Reshaping a minibinder for a bacterial ABC transporter subunit

The target is the ATP-binding protein of a bacterial branched-chain amino acid ABC transporter: MLTIKNINTYYGKVHALKNISLHLNKGEIVTLIGANGAGKTTMLNSISAVTPPSVGKILFEGQDLAGLGPDRIVKLGICQVPEGRQVFKPLSVEDNLELGAYLRYRGREGRGDIRKDLDDIYALFPRLRERRKQAAGTLSGGEQQMLAMGRALMARPKLLLLDEPSMGLAPLVVQEIFKVIEQLRRDRGTTVLLVEQNAKAALKMADRGYVIETGKVILEGIASELLENKEVQRAYLGKDKKEIWER

The starting binder has 72 residues: HKMSKEEVLREIRRIFHGLSYEFAEKLVDFIDENINGKSDEELEKEVQEKFPDFDPDALRLLFKLIKAFLEN

The site combines a greasy patch around the target's Phe88, Pro90, Leu91, Leu99 and Tyr102 with polar residues such as Asp71, Gln86, Asp95 and Arg151. The binder meets it with the end of its first helix, the following loop and its fourth helix. All structures and outcomes here come from computer prediction, and none has been confirmed by experiment.

Each mutant carries several swaps in the binder and is compared with the parent sequence, the best design so far.

Does changing isoleucine 15 to valine, leucine 19 to phenylalanine and leucine 65 to proline help binding? It is a predicted liability. Val15 and Phe19 find new contacts, but Pro65 loses the target's Pro90, and the binder's Phe16 leaves the target's Leu99 and Leu103. Proline lacks the backbone NH that a helix needs, so it may also disturb the fourth helix.

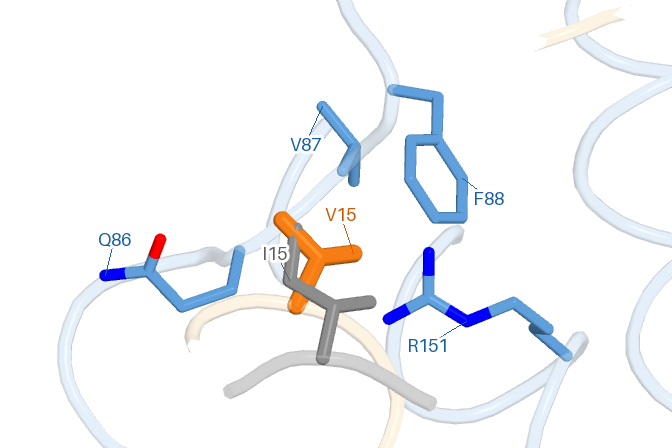
Isoleucine 15 to valine beside the target's Gln86, Val87, Phe88 and Arg151, with the old side chain gray, the new one orange and target residues blue. Only one of the repeated predictions is pictured each time, with dashes for its possible hydrogen bonds; the text counts only contacts that most of the models share.

Is a mutant with phenylalanine 54 to methionine and leucine 61 to phenylalanine worth prioritizing? No, predicted binding falls sharply. Leu61, in the fourth helix, nestles among the target's Asp95, Glu98, Leu99 and Tyr102. The rigid ring that replaces it misses Leu99, suggesting a poorer fit. Position 54, in a loop, gives up only a glancing contact with the target's Arg106.

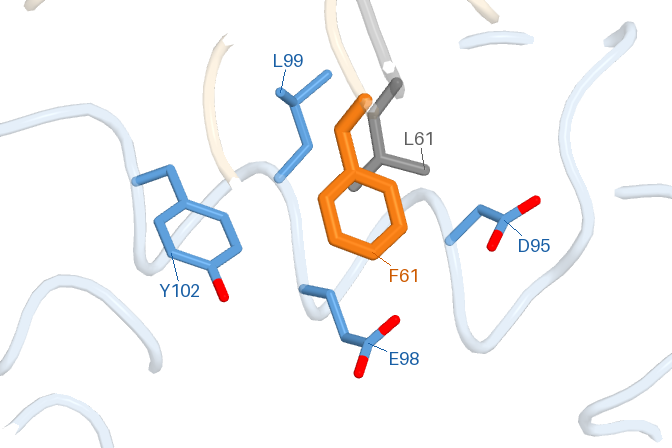
Leucine 61 to phenylalanine among the target's Asp95, Glu98, Leu99 and Tyr102.

Would binding suffer with serine 20 to tryptophan and phenylalanine 69 to asparagine? Yes, it is expected to. The small loop serine rests against the target's Asp71, whereas tryptophan reaches for its Tyr102, and the binder shifts. The binder's His17 loses its backbone hydrogen bond to Asp71, and the short, polar Asn69 no longer covers the target's Pro90.

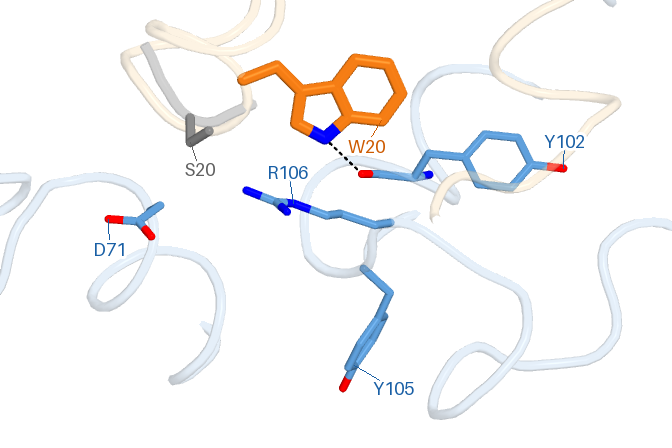
Serine 20 to tryptophan near the target's Asp71, Tyr102, Tyr105 and Arg106.

Is the binder stronger or weaker with serine 20 to leucine, lysine 64 to phenylalanine and leucine 65 to tryptophan? Much weaker, the model predicts. Phe64 forfeits the lysine's salt bridge to the target's Asp95, and neither it nor Trp65 holds the target's Leu91. As with the previous bulky residue at 20, the binder shifts and its His17 loses the backbone bond to the target's Asp71.

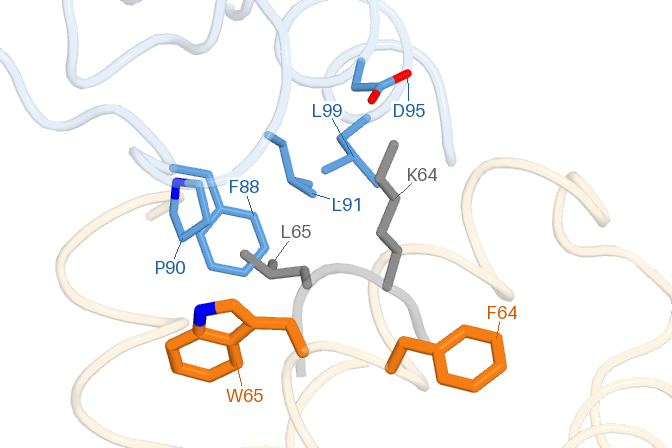
Leucine 65 to tryptophan and lysine 64 to phenylalanine by the target's Phe88, Pro90, Leu91 and Asp95.

What is the effect of serine 20 to alanine with leucine 65 to tryptophan? It is unfavourable for predicted binding. Ala20 still touches the target's Asp71, and Trp65 keeps leucine's partners on the target, Phe88, Pro90 and Leu91. The binder's His17 slips off the target's Pro70, but otherwise the contacts explain little.

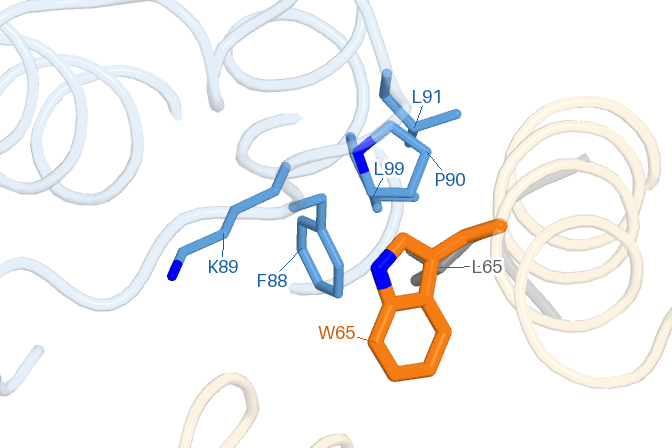
Leucine 65 to tryptophan against the target's Phe88, Pro90 and Leu91.

Does changing lysine 2 to proline, phenylalanine 16 to leucine and aspartate 57 to arginine help binding? It improves predicted binding, and this mutant becomes the parent sequence. The smaller Leu16 keeps the target's Phe88 and Leu99 and adds its Tyr102, which the binder's Gly18 and Leu19 now reach too. Arg57 lies along the target's Tyr105, despite the like charge of its Arg111 nearby, while Pro2 makes no lasting contact. The loop may sit better, though no single swap can take the credit.

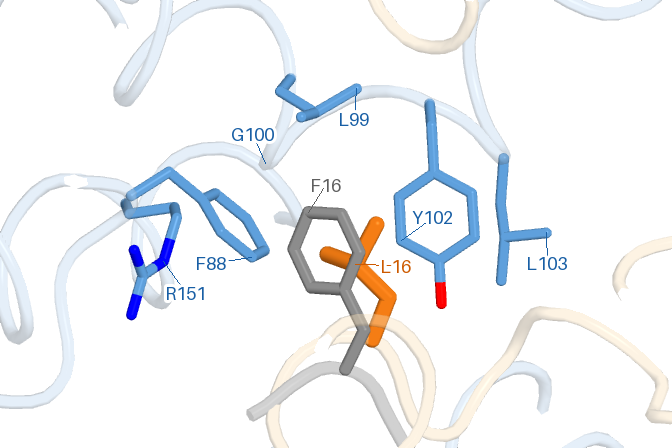
Phenylalanine 16 to leucine among the target's Phe88, Leu99, Tyr102, Leu103 and Arg151.

Should we prioritize isoleucine 15 to glutamine with lysine 67 to tyrosine? Yes, predicted binding rises, and both swaps join the parent sequence. At the end of the first helix, Gln15 keeps isoleucine's contacts with the target's Gln86 and Phe88, and its amide adds hydrogen bonds to the target's Arg151 and Val87 backbone. Position 67 stays off the target, making glutamine the likelier cause. The loop also resettles, with the binder's Leu16 trading the target's Tyr102 for Leu103.

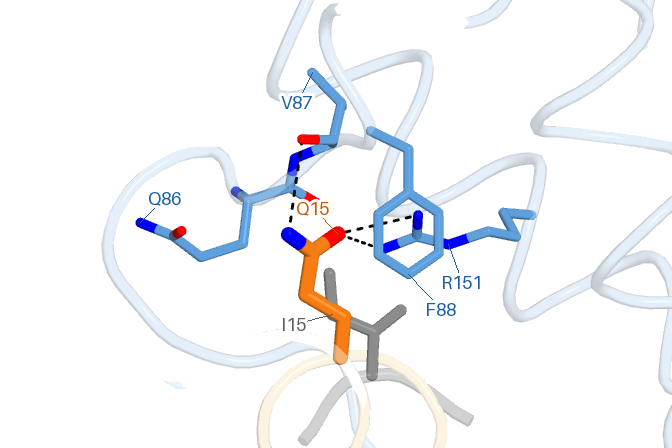
Isoleucine 15 to glutamine beside the target's Gln86, Val87, Phe88 and Arg151.

Would leucine 65 to tyrosine and phenylalanine 69 to tryptophan cost any binding? Yes, modelled binding suffers. Tyr65 retains leucine's partners, but Trp69 touches only the target's Pro90, where phenylalanine in this parent also reaches Phe88. Larger rings a helical turn apart may crowd the patch, and elsewhere the binder's Leu16, Ser20 and Arg57 each lose a contact.

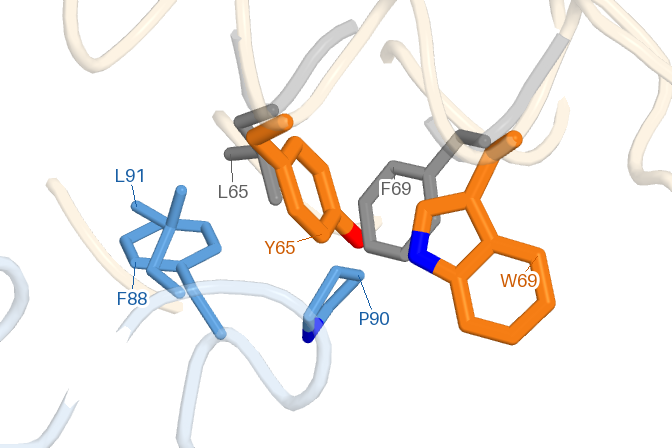
Leucine 65 to tyrosine and phenylalanine 69 to tryptophan over the target's Phe88, Pro90 and Leu91.

Do phenylalanine 54 to glutamine and alanine 58 to leucine make a stronger or weaker binder? Neither: the prediction is about level with the parent sequence, which stays. Position 54 is clear of the target either way. Leu58 extends beyond the target's Tyr102 to Tyr105, but the binder's His17 lets go of the target's Val50 and Gln80, so gains and losses may cancel.

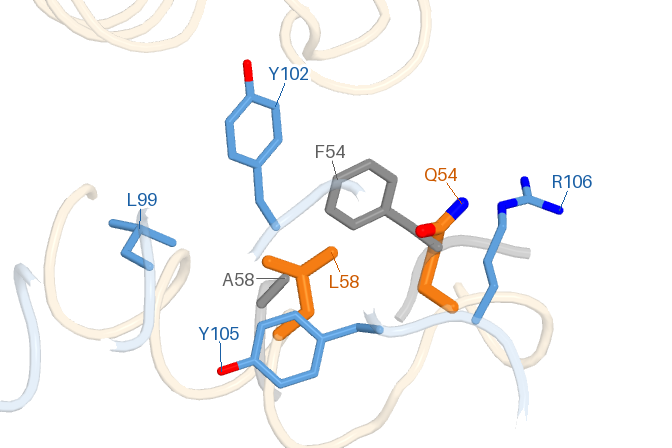
Alanine 58 to leucine and phenylalanine 54 to glutamine near the target's Tyr102, Tyr105 and Arg106.

How do alanine 58 to glutamate and phenylalanine 69 to isoleucine affect binding? Very unfavourably, by prediction. Glu58 gains a salt bridge to the target's Arg106, but it also puts a charge against the target's Tyr102, where shedding water could be costly. Ile69 keeps the target's Pro90 and loses Phe88, and the binder's Ser20 leaves the target's Asp71.

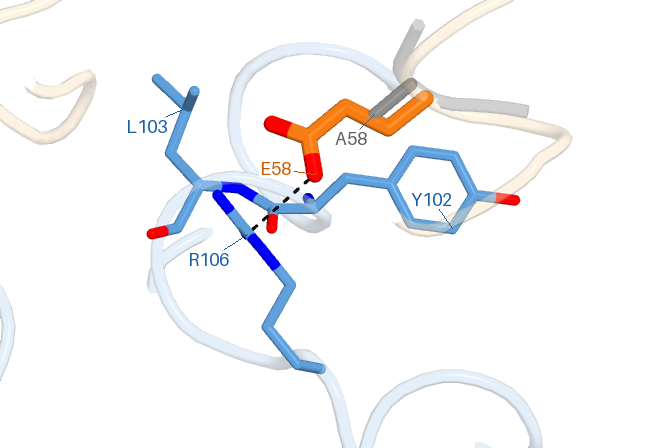
Alanine 58 to glutamate by the target's Tyr102, Leu103 and Arg106.

Do glycine 18 to proline, serine 20 to tyrosine and leucine 65 to tyrosine help or hurt? They are a severe predicted liability. The model cannot place this mutant reliably, so there are no new contacts to read. In the parent, Gly18 skims the target's Asp71, Val74 and Leu103. Proline could deny that loop a shape it needs, and position 20 again carries a bulky residue.

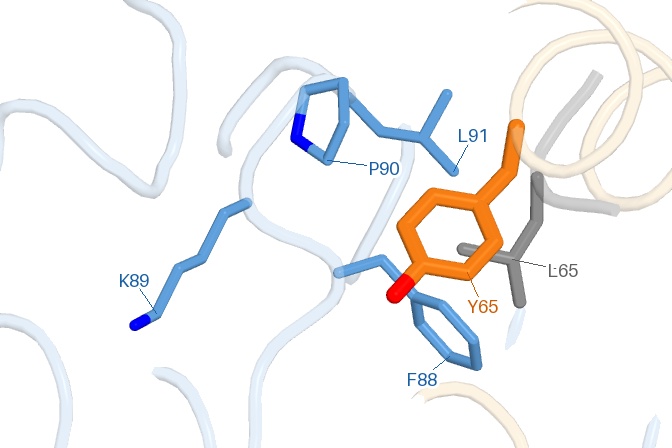
Leucine 65 to tyrosine, with the target's Phe88, Lys89, Pro90 and Leu91.

Does glutamate 11 to aspartate with phenylalanine 69 to tyrosine deserve priority? Yes, predicted binding rises, making this the new parent sequence. Position 11, in the first helix, only grazes the target's Gln86 and Phe88 before and after. Tyr69 keeps a ring on the target's Pro90 but gives up Phe88. The contacts do not explain the gain.

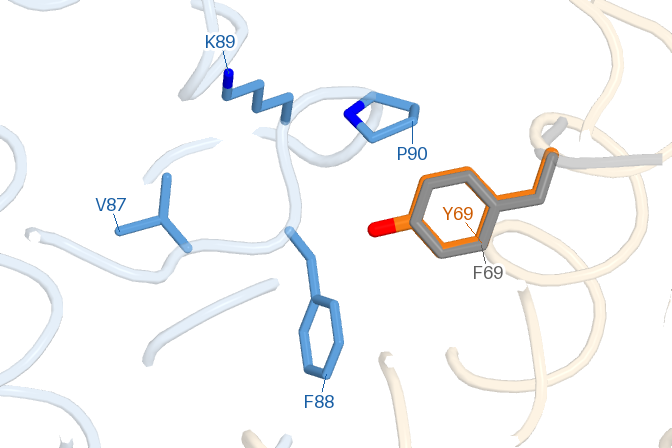
Phenylalanine 69 to tyrosine near the target's Phe88, Lys89 and Pro90.

If we change glutamine 15 and histidine 17 both to tyrosine, does binding suffer? Yes, the predicted loss is large. Tyr15 bonds to the target's Gln86 in place of its Val87 backbone and Arg151, and the binder's Arg14 loses its own hold on Gln86. Tyr17 still touches the target's Val50 and Gln80 but drops the backbone bond to Asp71. The larger rings seem to disrupt the polar pairing.

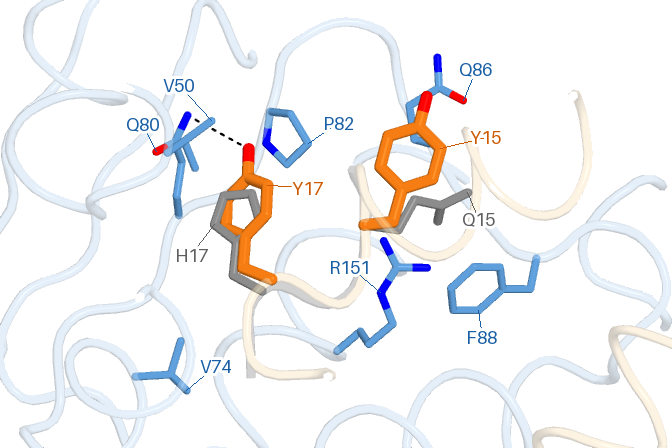
Histidine 17 and glutamine 15 to tyrosine among the target's Val50, Gln80, Gln86, Phe88 and Arg151.

Is the mutant with isoleucine 12 to lysine and alanine 58 to leucine stronger or weaker? It is computed to be far weaker. Leu58 again reaches the target's Tyr102 and Tyr105, as it did in a neutral mutant, so suspicion falls on Lys12. Isoleucine there only brushes the target's Phe88 but may brace the first helix. With lysine, the binder's Arg14 loses the target's Gln86, and its Gln15 loses the bond to the target's Val87.

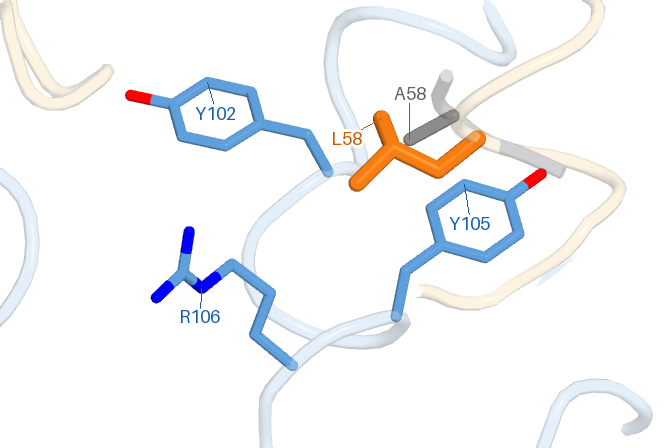
Alanine 58 to leucine beside the target's Tyr102, Tyr105 and Arg106.

What do histidine 17 to leucine and leucine 65 to tyrosine do to binding? The predicted effect is strongly unfavourable. Leu17 preserves the backbone bond to the target's Asp71 and the contact with Val50, but loses Gln80, a polar neighbour that may suit histidine better. Tyr65 keeps leucine's contacts, yet every mutant carrying it has fared worse, so either swap could be responsible.

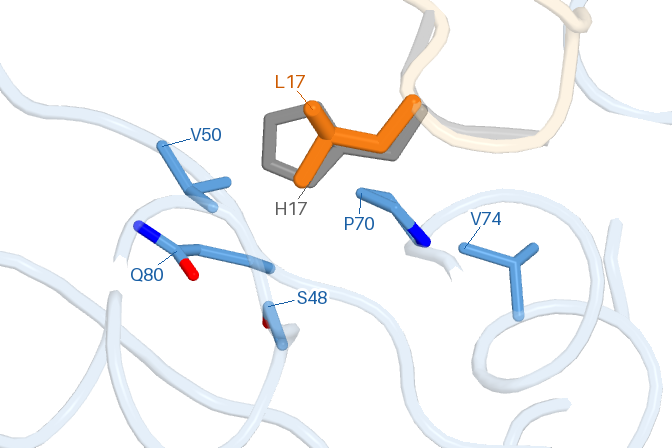
Histidine 17 to leucine near the target's Val50, Pro70, Val74 and Gln80.

Does changing leucine 61 to valine and leucine 65 to serine improve binding? No, it is a major predicted liability. The shorter Val61 no longer reaches the target's Glu98 or Tyr102, and the small, polar Ser65 loses its Pro90. The binder's Tyr69 gains a hydrogen bond to the target's Lys89 backbone, apparently too little to offset the lost hydrophobic packing.

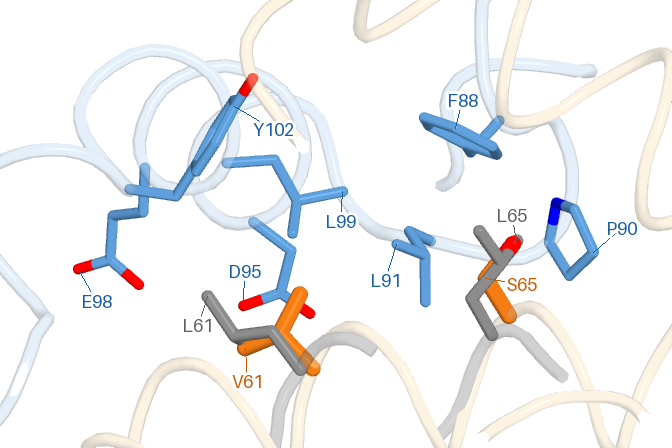
Leucine 61 to valine and leucine 65 to serine facing the target's Phe88, Pro90, Leu91, Leu99 and Tyr102.

Should glutamine 15 to glutamate with arginine 57 to glutamine be a priority? No, predicted binding drops steeply. Glu15 forms a salt bridge with the target's Arg151 but loses the bond to its Val87 backbone, perhaps because glutamate, unlike glutamine, has no side-chain hydrogen to donate. Gln57 trades contact with the target's Tyr102 for a hydrogen bond to its Glu98, and may share the blame.

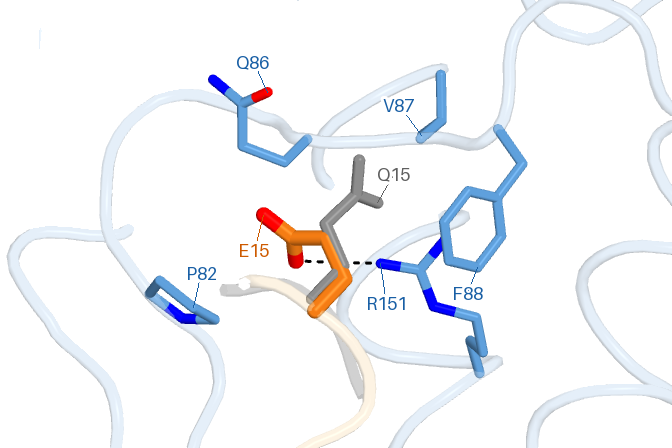
Glutamine 15 to glutamate beside the target's Gln86, Val87, Phe88 and Arg151.

The best design carries Pro2, Asp11, Gln15, Leu16, Arg57, Tyr67 and Tyr69. It has a confidently modelled interface and is predicted to bind far better than the start: HPMSKEEVLRDIRRQLHGLSYEFAEKLVDFIDENINGKSDEELEKEVQEKFPDFDPRALRLLFKLIYAYLEN

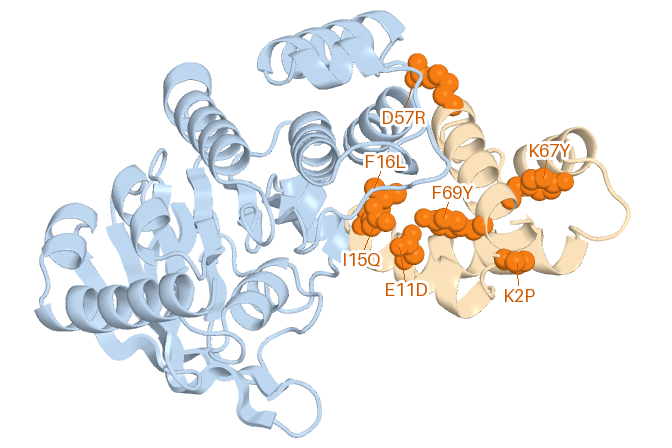
The final complex, with the target pale blue, the binder pale orange and side chains that differ from the start as orange spheres.

What does this target want? Since swaps always came in groups, preferences at single positions are inferences. In the binder's first helix and loop, the predictions favor Arg14 against the target's Gln86, and a neutral amide at 15 bonding to the target's Val87 backbone and Arg151. They favor leucine at 16 against the target's Phe88 and Leu103, histidine at 17 beside its Val50, Gln80 and Asp71, and keeping the binder's Ile12, Gly18 and small Ser20.

In the fourth helix, they favor leucines at 61 and 65 over the target's greasy patch, Lys64 paired with the target's Asp95, and tyrosine at 69 on its Pro90. Arginine at 57 and an uncharged residue at 58 suit the target's Tyr102.

They argue against bulk at 20, aromatic or smaller replacements for the leucines at 61 and 65, proline at 18 or 65, and new charges at 12, 15 or 58. An added salt bridge or hydrogen bond is no guarantee, as several appear in mutants predicted to bind much worse.